Mutating a minibinder against a Micromonospora anti-sigma factor antagonist

The target is an anti-sigma factor antagonist from an unclassified Micromonospora.

Target sequence: MGQHGDRLHIQLDVRDEMTEVRVVGEIDVASVGELRAALWAAPARPVLRVDLSGVRLLSAAGVRTLLAARLRVRARGGELVLADPDPVVARVLRVTGVHRVVPVQVGGVPAACRRSDLVACA

Starting binder: MSKKEELRELYEKLEKLLEKVKGNPKKKRFLKNMIDILADELLEEDRGGIDIKGFWEFVQEELQ

All structures and binding outcomes here are computed, and none has been checked by experiment.

What does G48Y do in the binder's loop between helices 2 and 3? Result: the mutant ranks far worse than the starting design. G48 has no steady contact with the target, yet with tyrosine there the binder cannot be placed reliably. The loop may need glycine's flexibility or small size.

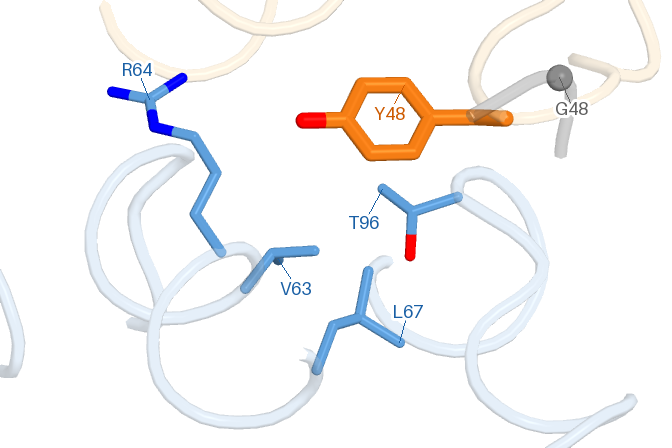
G48Y near target V63, R64, L67 and T96, with the old side chain gray, the new one orange and target residues blue. The close-ups each come from a single predicted structure, whose polar contacts are dashed; the text goes by what most predictions agree on, which may be fewer bonds.

How does R29K/E44R/G49S compare? Result: it ranks about level, so the start remains the current lead. On helix 2, K29 keeps the salt bridge to target E26, loses the one to D28 and settles against L57, while R44 finds no lasting partner. In the loop, S49 trades a backbone hydrogen bond with target G97 for a bond to the backbone of T96.

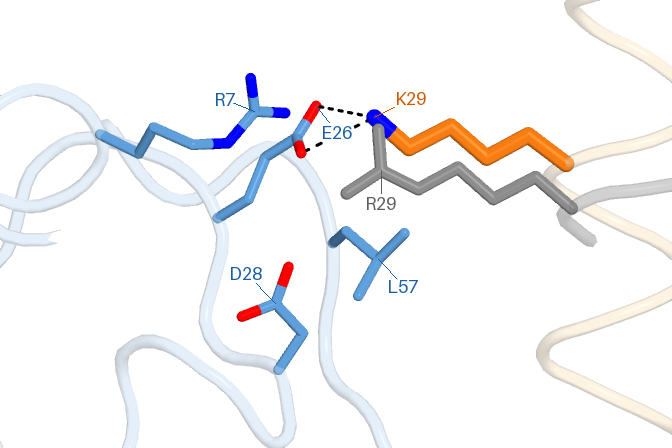
R29K with target R7, E26, D28 and L57.

What about L42E/G49N/G54E? Result: binding is predicted to weaken. E54 on helix 3 gains a salt bridge to target R94, and E42 only grazes R64. However, N49 loses glycine's backbone bonds to target G97 and R100, and binder D51 loses its bond to V95. The loosened loop may outweigh the new charge pair.

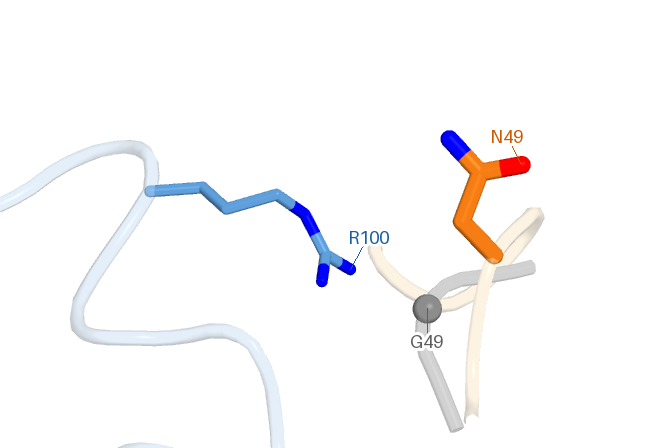
G49N with target R100, the old binder laid onto the new pose.

What happens with F58Y on helix 3? Result: a predicted loss. F58 lies against target R91, V92 and V95, whereas tyrosine keeps only V95. Farther away, binder R29 loses its salt bridge to target E26, and binder N33 its bond to the L58 backbone. The added hydroxyl probably fits this largely nonpolar patch poorly and shifts the binder.

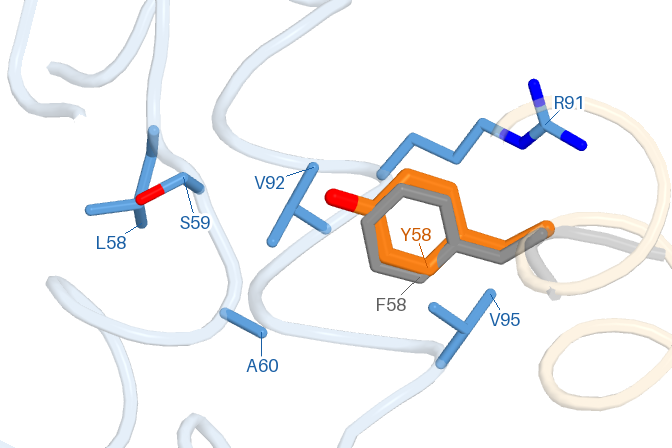
F58Y with target residues including R91, V92 and V95, the old binder laid onto the new pose.

How does E44R/G49S/E62Y fare? Result: the modelled interaction gets stronger, and this mutant becomes the current lead. Y62 on helix 3 rests on target V88, which the glutamate only brushed, and binder F58 now reaches V88 too. S49 keeps the backbone bond to target R100, while R44 sits near the like-charged R64. A ring suits a valine surface better than a carboxylate does, making E62Y a plausible contributor, though it is not tested alone.

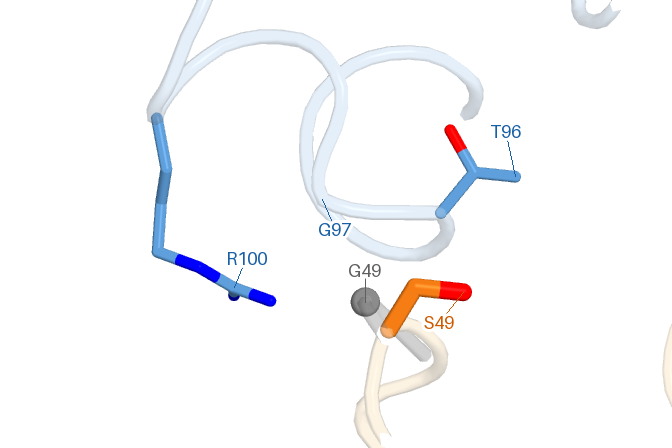
G49S with target T96, G97 and R100.

What does F58L do to the current lead? Result: it ranks worse. Leucine still touches target R91 and V92 but gives up V88 and V95. Being hydrophobic is apparently not enough here, and the breadth of the phenyl ring seems to matter.

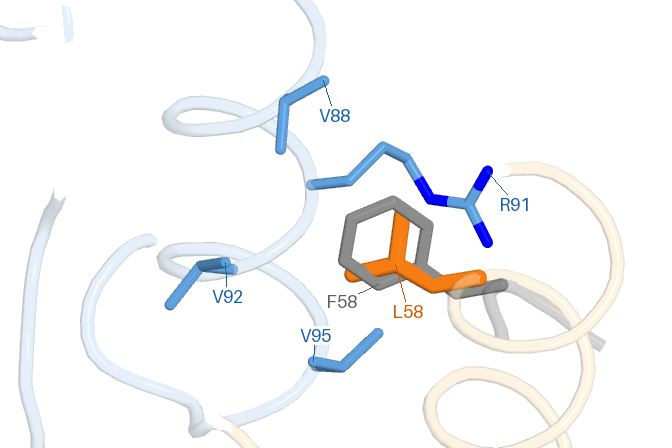
F58L with target V88, R91, V92 and V95.

And D40W on helix 2? Result: this mutant is predicted to bind more weakly. D40 touches target A60 and forms a salt bridge with R64. Tryptophan still leans on R64 but loses both the charge pairing and A60, which suggests that bulk is a poor substitute for an acid here.

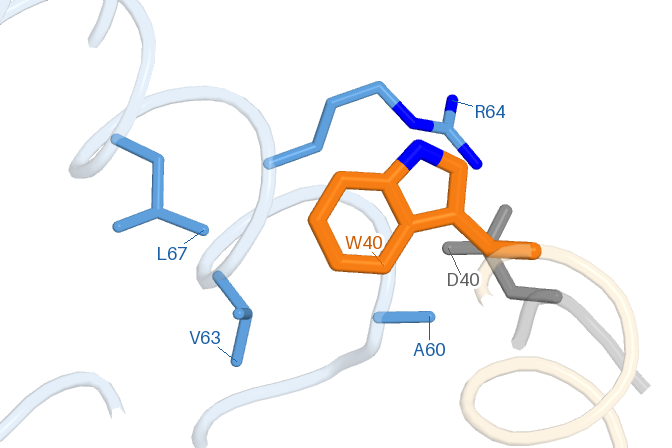
D40W with target A60, V63, R64 and L67.

What comes of I50L/E57Q/F58K? Result: a large predicted loss, with no dependable binding mode. Binder I50 and E57 had only glancing contacts, the first with target V95 and T96, the second with R91. Lysine at 58 is the likeliest culprit, since it would put a positive charge among the target's valines and beside R91, but the mutations are not separated.

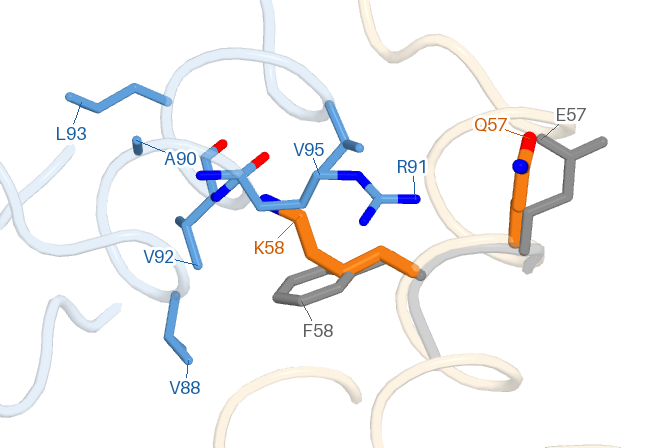
F58K and E57Q with target residues including V88, R91, V92 and V95, the mutant laid onto the current lead's pose.

Where does R29W/D51N/E57R land? Result: it ranks worse than the current lead. W29 keeps contact with target L57 but cannot form the salt bridge to E26, and binder F58 slips off V88. N51 preserves the backbone bond to target V95, and R57 only skims R91. Losing the polar link to E26 may be part of the cost.

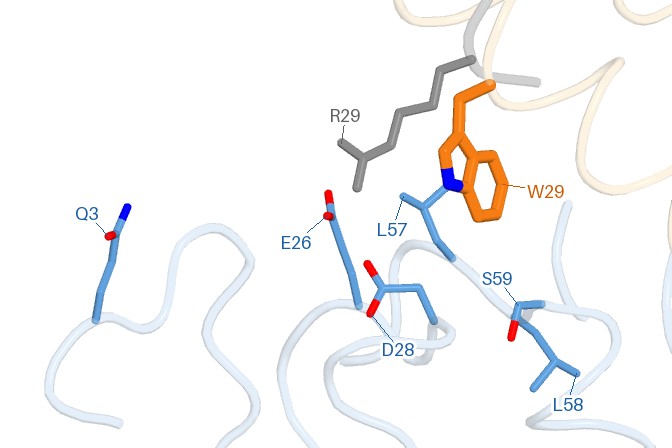
R29W with target residues including E26, D28 and L57.

What is the effect of I50L/F58V/Y62M? Result: binding is predicted to weaken sharply, and no convincing complex emerges. The mutant removes both rings that cover target V88, including the one that also spans R91, V92 and V95. That could well explain the outcome, although the loop mutation I50L may contribute.

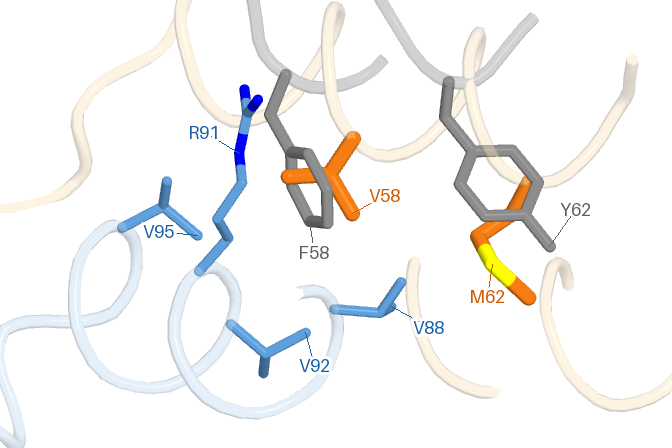
F58V and Y62M with target V88, R91, V92 and V95.

How about F58T on its own? Result: it ranks far worse, again without a trustworthy placement. Threonine is short and polar, so it probably cannot cover the target surface from V88 to V95. One mutation at this position is enough to undo the modelled interface.

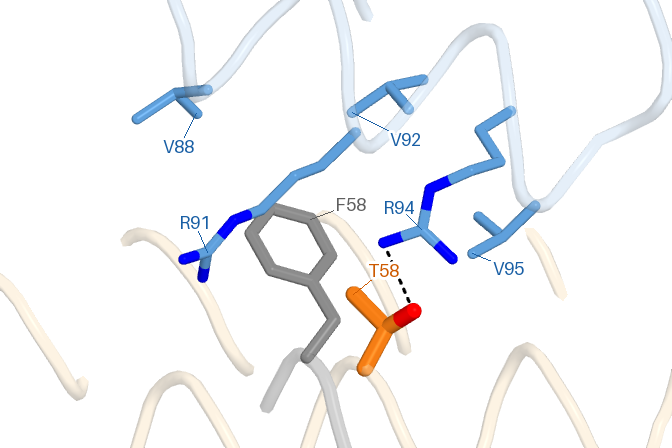
F58T with target V88, R91, V92, R94 and V95.

What does R29Q change? Result: predicted binding is essentially unchanged, and the current lead stays. Glutamine replaces the salt bridge to target E26 with a hydrogen bond, keeps the L57 contact and removes a positive charge near target R7. A neutral hydrogen bond donor appears to be adequate here.

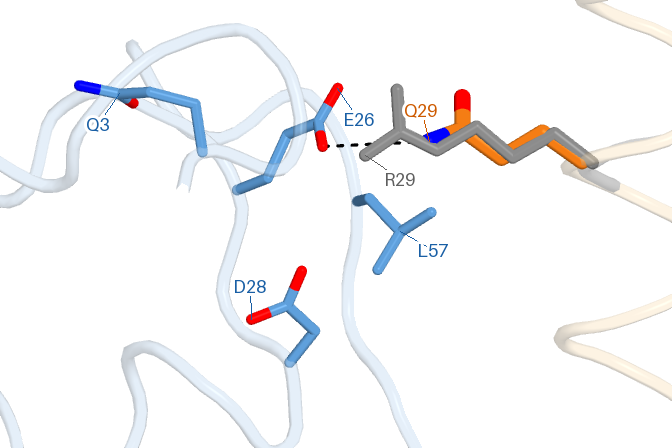
R29Q with target Q3, E26, D28 and L57.

What follows from F55R on helix 3? Result: the modelled interaction gets weaker. F55 sits against target V95, whereas arginine hydrogen bonds to that valine's backbone, and binder D51 loses its own bond there. New contacts from binder F30 to target V88 and from binder I37 to target S59 do not compensate. V95 seems better served by a nonpolar neighbor.

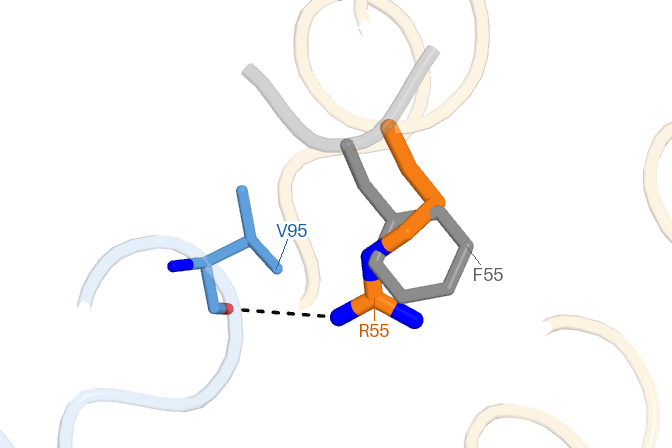
F55R with target V95.

How does R29K/G54E/E61D perform? Result: a predicted gain, and all three mutations are carried forward. K29 holds on to target E26 and L57 without arginine's close approach to R7, and D61 retains the salt bridge to R91. E54 adds a salt bridge to target R94, where glycine had no side chain to offer. That pair is an appealing explanation, but it also formed in the lower-ranked L42E/G49N/G54E, so it guarantees nothing by itself.

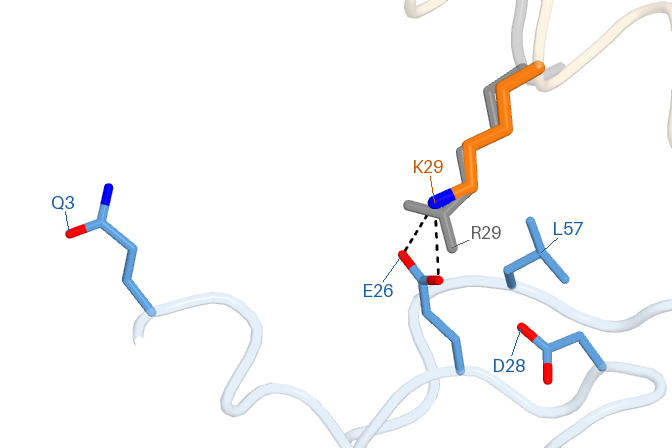
R29K with target Q3, E26, D28 and L57.

What happens with I37Q/S49E/E54Q? Result: the mutant ranks far worse, and its position on the target becomes uncertain. It puts a polar group where binder I37 met target A60 and T96, a longer, charged side chain where the loop bonds to R100, and a neutral one opposite R94. Any of these could be responsible.

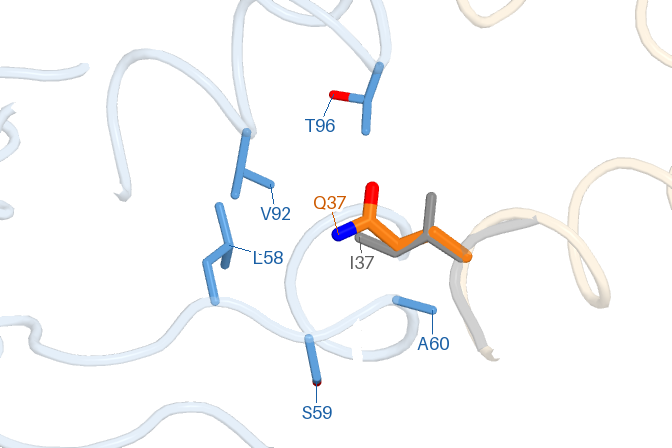
I37Q with target L58, S59, A60, V92 and T96, the mutant laid onto the current lead's pose.

What does E41A on helix 2 do? Result: it is predicted to bind much more tightly and becomes the current lead. Neither glutamate nor alanine here touches the target steadily, so direct contacts do not explain the gain. Elsewhere, binder I50 now nestles against target T96, and binder E54 lies along R94. Alanine may steady the helix or let the nearby loop sit closer.

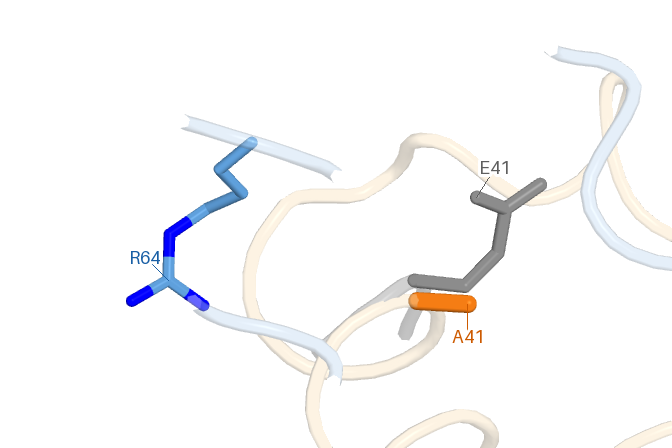
E41A with target R64.

The best design overall is this last one, R29K/E41A/E44R/G49S/G54E/E61D/E62Y, which ranks far better than the start and has a confidently predicted interface.

Final binder: MSKKEELRELYEKLEKLLEKVKGNPKKKKFLKNMIDILADALLREDRGSIDIKEFWEFVQDYLQ

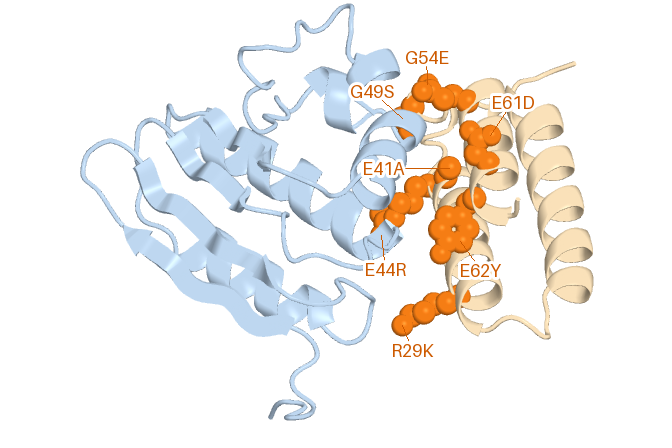
The final complex, with the target pale blue, the binder pale orange and side chains that differ from the start as orange spheres.

The predictions favor nonpolar cover for the target's V88, V92 and V95. Phenylalanine at binder position 58 is central, as every replacement tried ranks worse, and it is flanked by F55 on V95 and Y62 on V88. Binder I37 and I50 extend that cover to target A60 and T96. Around it, the favored design sets acids against arginines: binder D40 with target R64, E54 with R94 and D61 with R91. Position 29 does well with arginine, lysine or glutamine facing target E26, and binder N33 bonds to the backbone of target L58.

The predictions also favor a loop that keeps G48 and a small residue at 49, with positions 49 and 51 hydrogen bonding to target V95, T96, G97 and R100. Alanine is preferred to glutamate at 41, despite making no steady contact. The things to avoid are smaller or more polar side chains at 58, arginine at 55, and bulky aromatics at 40 or 48.